# Minibinder variants against a CheY-like chemotaxis protein

Target, a CheY-like chemotaxis protein: MLVVEDEPILRLDAISMVEKAGFEAVEALSSADAIRLLEERLDIRLVYMDLDMPRSRKGIEIAAAIRKRWPPIEIILTAAYFTRESVELPERAEFYPKPVDHVEIVGAMRRLMDREAAKPV

Starting binder: MSRELRRAIDYLLESVRFSKRQGIRVEDLLDKILYNGYAYRRRGLASPLMEELLRRVEEARRRFKTPEEVEAFLRRARAA

Predicted starting complex, target first:
């Protein structure tokens, strides 16, 4: 799974959550790094992305671009400064406000990974 | 010390070095980290790893004023 977060403590918290759930975590500190990694790694199936990155006021647009370019990849979005109602989520993306609950996010990851695995190629 | 905690301390060290290169006061970096971590703690959502990191950041913020002092503290914490 790709973790996109620029704040070091929150990024490491998310990586710990992903690894404890039994998934491999790949780190990105910016949306540009995230796109580069998605281009390089064909094995990434889920993106967990922070919308509050200051250098990326267009986090929603980046999430939409990821959905369009890699349709099978599942998308989970987090934010402290946005509400679910204030963002236009890409199709099938899920949104969880910060602070995030690990049980809730891991449940979403497992559910979405099961849905992704069931999709026809 | 767990592999996860060592990696976390290395990330904090890199953040201190980056702040120093950018002319960002180390106190301002530490206060930002504490602000985020306290928001998680208030909700009961801070993981054990986050709590361990916050404890070290709290001590660094309380005891030290310079990035060099904070780096030295974090290196000692990594070695323990």
């Amino acid at each position: 799974m790709l973790v996109v977060e620029d704040e070091p403590i929150l990024r490491l918290d998310a990586i710990s959550m992903v690894e404890k759930a039994g998934f491999e975590a790949v780190e990105a500190l910016s949306s540009a790094d995230a796109i580069r990694l998605l281009e390089e790694r064909l094995d990434i199936r889920l993106v967990y992305m922070d919308l509050d990155m200051p250098r990326s006021r267009k986090g929603i647009e980046i999430a939409a671009a990821i959905r369009k370019r890699w349709p099978p990849i599942e998308i989970i979005l987090t934010a402290a400064y946005f509400t679910r109602e204030s963002v236009e989520l890409p199709e099938r993306a899920e949104f969880y406000p910060k602070p995030v609950d690990h049980v809730e996010i891991v449940g979403a990851m497992r559910r979405l990974m099961d849905r992704e695995a069931a999709k026809p190629v | 010390m767990s592999r996860e905690l060592r990696r976390a301390i290395d990330y904090l060290l890199e953040s201190v070095r980056f702040s120093k290169r950018q002319g960002i006061r180390v106190e301002d970096l530490l206060d930002k980290i504490l602000y985020n971590g306290y928001a998680y703690r208030r909700r009961g959502l801070a993981s054990p790893l986050m709590e361990e990191l916050l404890r070290r950041v709290e001590e660094a913020r309380r005891r030290f004023k310079t990035p060099e002092e904070v780096e030295a503290f974090l290196r000692r914490a990594r070695a323990a």

Every structure and effect reported here rests on a computed prediction of the interface, not on measurement.

## Binder helix 1

For E4->P in helix 1, the predicted result was a neutral change. The binder could not be placed reliably on the target with either residue, so there were no contacts to compare. The starting sequence remained the working design.

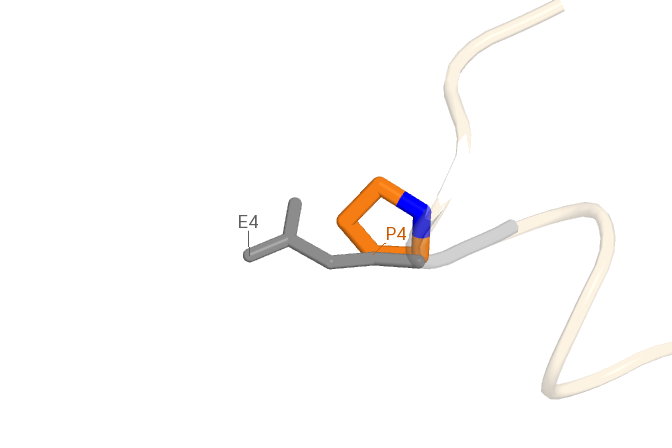
E4->P, with the old binder laid onto the new pose, the old side chain gray and the new one orange; target residues, blue in close-ups, are too distant to appear. Only one of the repeated predictions is pictured each time, with dashes for its possible hydrogen bonds; the text goes by what most predictions agree on, which may be fewer bonds.

What A8->G, also in helix 1, did to predicted binding was strengthen it greatly. The binder now settled into a defined position, with G8 just grazing target L12. Glycine offers almost no surface of its own, so removing the methyl group may have let the helix approach more closely. This variant became the working design.

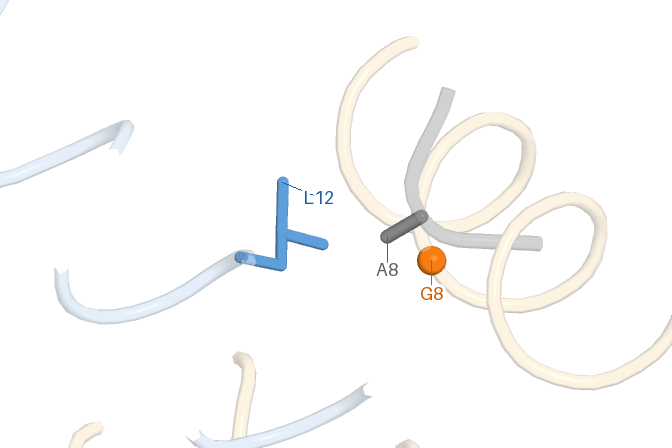
A8->G beside target L12.

## Helices 1 and 2 along the target surface

G37->S in helix 2 was computed as essentially no change from the working design and was set aside. Serine brushed target I9, where glycine had no lasting contact. Binder E4 and S47 gained hydrogen bonds to target S16 and D13, and binder L53 met target L12. Binder L12 and N36 lost their packing against target I9 and L10, perhaps cancelling those gains.

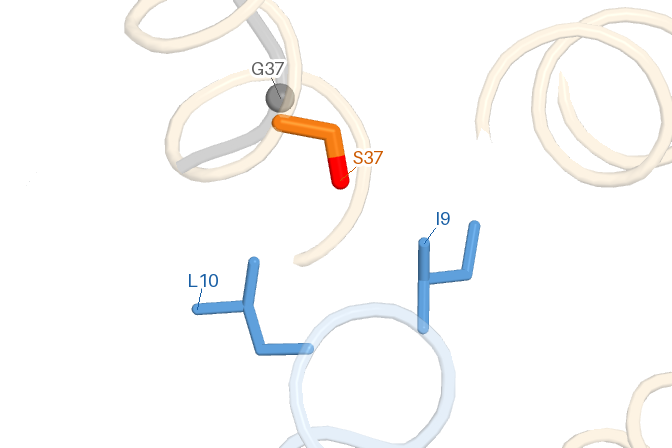
G37->S with target I9 and L10.

The prediction for Y40->F in helix 2 was a setback. Both rings lay against target L10, P99 and V100, but only tyrosine hydrogen-bonded to the V100 backbone. The missing hydroxyl was the likely cost, and Y40 stayed.

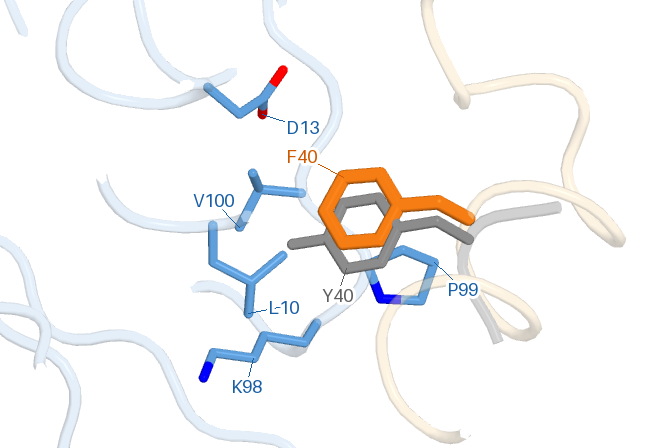
Y40->F among target L10, P99 and V100.

Y40->D weakened modelled binding sharply. The short, charged side chain only skimmed target L10 and P99 and lost the backbone bond. Binder L12, L45 and M50 came away from target I9, D101 and D13. Binder F18 gained packing against target L29, but binder E14 ended up near the like-charged target E27. The larger loss than with phenylalanine suggested that the ring itself mattered.

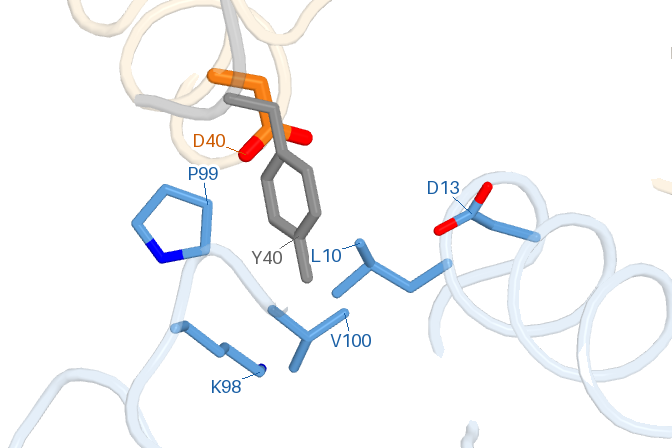
Y40->D with target L10, D13, P99 and V100.

Against the working design, Y35->V in helix 2 was predicted to make little difference and was not kept. Valine gave up tyrosine's contact with target Y81, while binder N36 gained a hydrogen bond to target E7. The aromatic contact was apparently either dispensable or compensated.

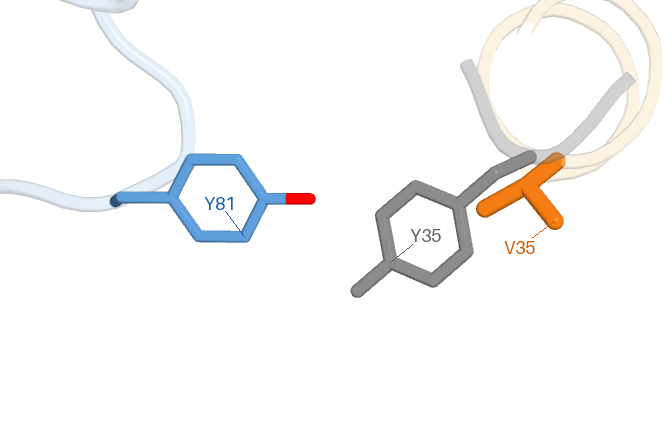
Y35->V near target Y81.

In summary, R7->K in helix 1 was a neutral change in the prediction, and R7 stayed. Lysine still rested against target L12 but lacked arginine's salt bridge to target E19, suggesting that this charge pair contributed little.

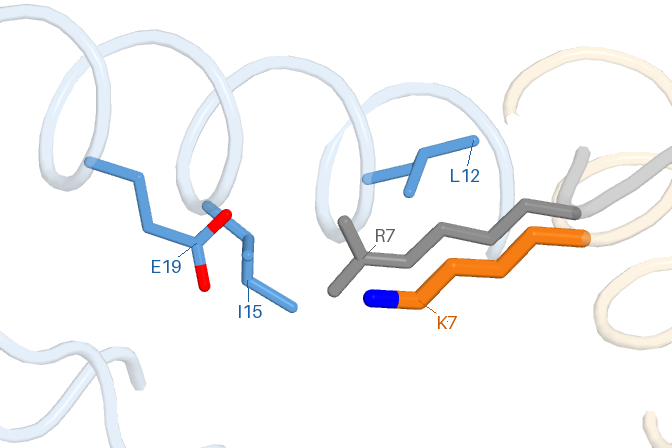
R7->K with target L12, I15 and E19.

What A39->P in helix 2 did to expected binding was strengthen it. Alanine had scarcely reached target P99, whereas the proline ring packed against it. Binder N36 moved its packing from target L10 to E7, and binder Y40 lost its bond to the target V100 backbone. The closer nonpolar fit plausibly outweighed that loss, and P39 joined the working design.

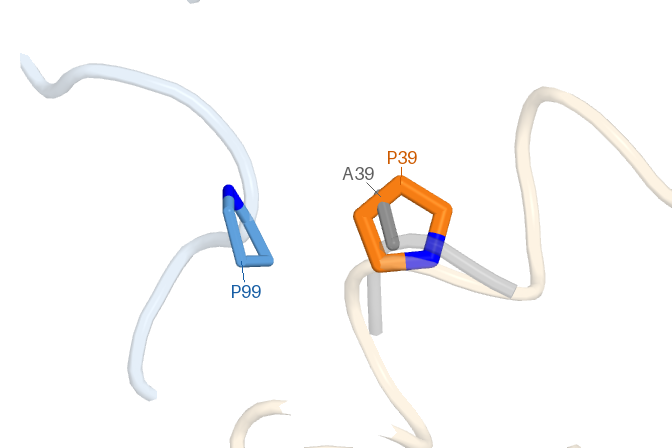
A39->P beside target P99.

V26->I in helix 2 was modelled as about level with the working design and was dropped. Neither side chain made steady contact with the target, so the extra carbon probably had nothing to add to the interface.

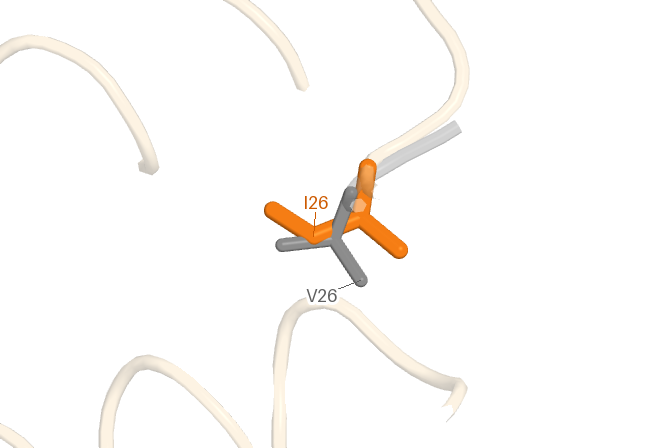
V26->I, with no target residue near enough to draw.

## Helix 2, the adjoining loop and their surroundings

The computed result for E27->S/N36->D/G37->S, all in binder helix 2, was a setback, and none was kept. Binder position 27 stayed clear of the target, and S37 made only glancing contacts. N36 had packed against and hydrogen-bonded to target E7, while D36 merely brushed target E7, L10 and Y81. Binder R7 also lost a salt bridge to target E27. Repulsion between D36 and target E7 was a plausible cause, though this variant could not separate the swaps.

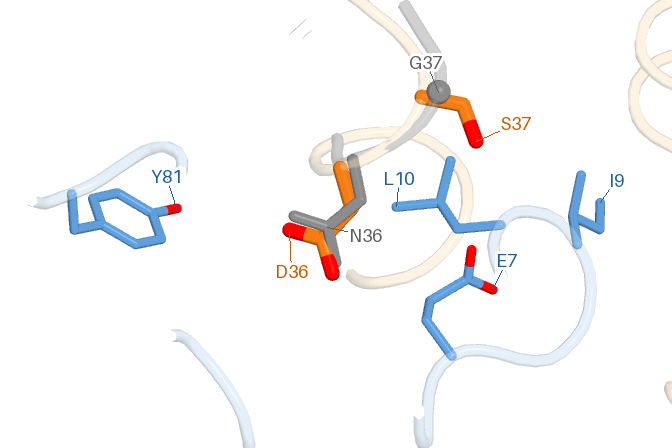
N36->D/G37->S with target E7, I9, L10 and Y81.

S47->Q, in the loop after helix 2, weakened predicted binding greatly. Serine had sat at the edge of target D13, and with glutamine the binder no longer had a dependable placement. The longer side chain may not have fitted, but no contacts were available to confirm this. S47 stayed.

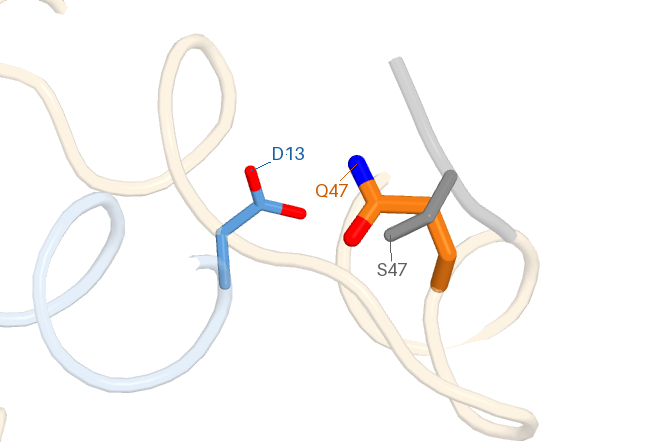
S47->Q near target D13, with the variant laid onto the earlier design's pose.

E4->Y/P39->K/Y40->F, spanning helices 1 and 2, was a predicted regression from the working design and was discarded. Y4 lay across target S16, E19 and K20 and hydrogen-bonded to E19, where glutamate had only grazed target L12. Binder S47 also gained a bond to target D13. However, K39 replaced proline's packing against target P99 with faint contacts to A80, Y81 and P99, while F40 kept the ring contacts of Y40. A poorer fit around target P99 may have outweighed the gains, but no single swap could be blamed.

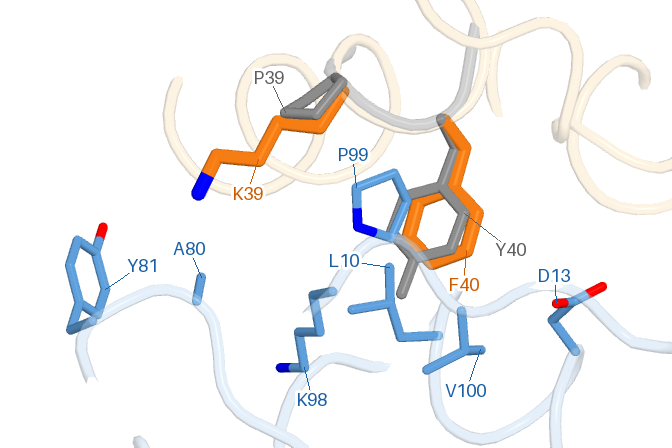
P39->K/Y40->F with target L10, A80, Y81, P99 and V100.

For N36->D alone, the prediction was a large setback. Asparagine had hydrogen-bonded to target E7, and the aspartate variant could not be positioned with confidence. An amide can donate a hydrogen bond to glutamate, whereas a second carboxylate would probably repel it. This fitted both variants containing D36, although the contacts did not explain why the combined one suffered less. N36 was retained.

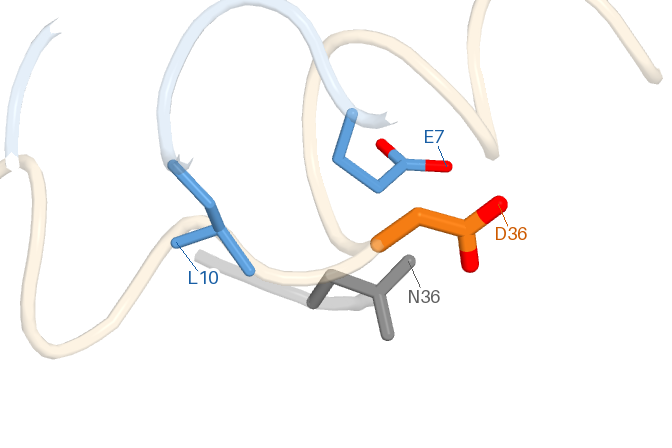
N36->D near target E7 and L10, with the variant laid onto the earlier design's pose.

What Y40->N did to modelled binding was weaken it severely. Asparagine hydrogen-bonded to the target backbone at V100 and H102 and leaned on H102, but the ring's packing against target L10, P99 and V100 was gone. The binder shifted: its E14, S15 and F18 met target P8, E7 and D6, while its R7 lost target L12, E19 and E27. As with aspartate, a small polar group seemed unable to replace the ring, and Y40 stayed.

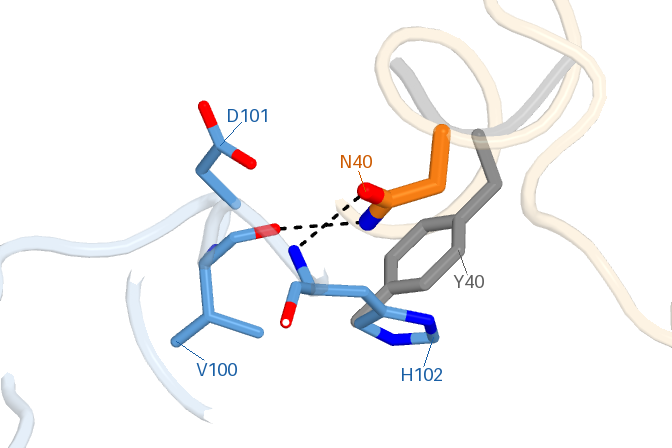
Y40->N with target V100, D101 and H102, the old binder laid onto the new pose.

G37->S/S47->T/L49->V, in helix 2, the loop and helix 3, was a predicted improvement on the working design and replaced it. S37 lightly touched target I9 and L10. T47 kept serine's slight contact with target D13 and added one with H102, and V49 drew back from target L12, against which leucine had packed. Binder E4 now lay against target L12 and S16 and hydrogen-bonded to S16, although binder R7 lost its salt bridge to target E27 and binder Y11 left target I15. A small resettling of helix 1 may explain the gain. G37->S alone had been neutral in an earlier design, and the other swaps were never isolated, so the credit belonged to the set.

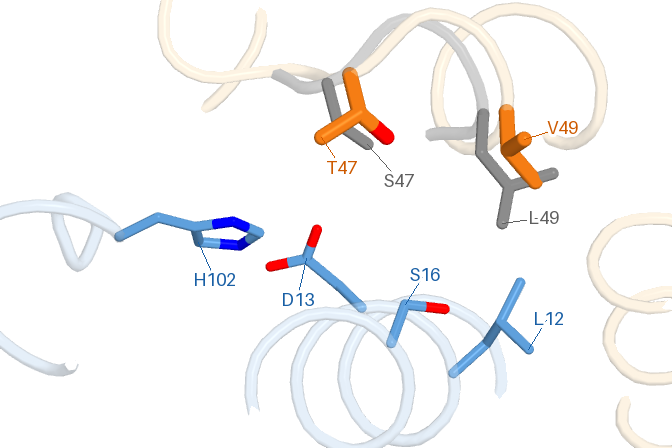
S47->T/L49->V with target L12, D13, S16 and H102.

The computed outcome for V16->I/K32->S/V70->Y, in helices 1, 2 and 4, was a setback, and the swaps were not kept. Binder positions 16 and 70 had no steady target contact before or after. K32 had packed against target E7 and formed a salt bridge with it, and serine did neither. Binder N36 and Y40 also lost packing against target E7 and V100. Losing the lysine was the most direct explanation, but effects of the other swaps on the fold could not be excluded.

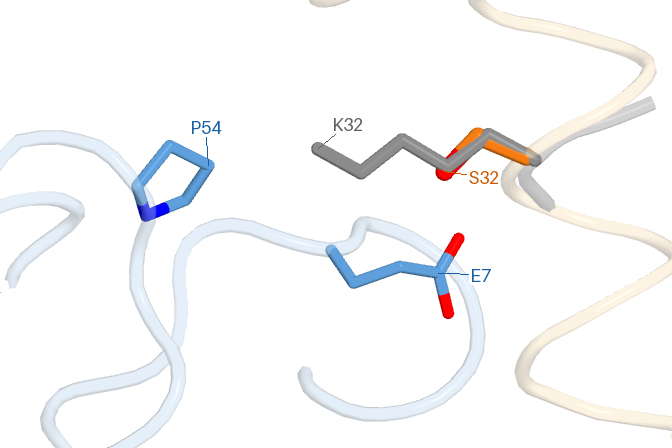
K32->S with target E7 and P54.

## The whole interface

The best design carried A8->G/G37->S/A39->P/S47->T/L49->V. Its interface was confidently modelled, and it was predicted to bind far better than the start.

Final binder: MSRELRRGIDYLLESVRFSKRQGIRVEDLLDKILYNSYPYRRRGLATPVMEELLRRVEEARRRFKTPEEVEAFLRRARAA

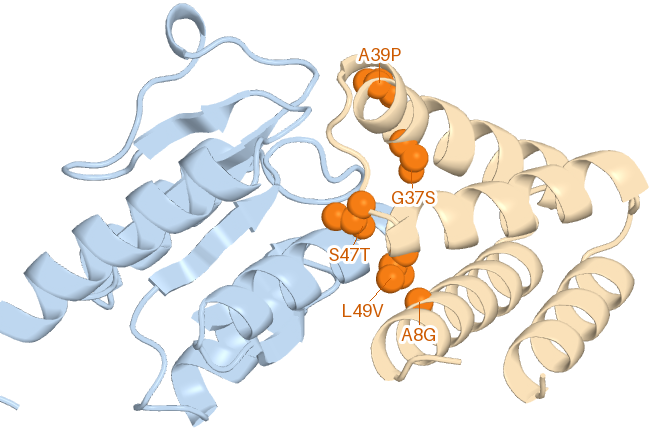
The final complex, with the target pale blue, the binder pale orange and the side chains that differ from the start as orange spheres.

The predictions favored nonpolar cover for the target helix around P8 and I9, supplied by binder Y11, L12, I33, M50, L53 and L54, although none of these was varied. Next to target L12, they strongly favored glycine over alanine at binder position 8. At the target loop around P99, they favored proline at 39 and an aromatic ring at 40, best as tyrosine, whose bond to the target V100 backbone was present again in the final design. Binder R43 and L45 completed that patch.

Acidic target E7 was best matched by an amide at binder position 36 and, less certainly, a positive side chain at 32. Binder S37, T47 and V49 were favored as a group. Binder E4 and R7 paired with target K20 and E19, though lysine served about as well at 7. The predictions argued against aspartate at 36, small polar or acidic residues at 40, and glutamine at 47.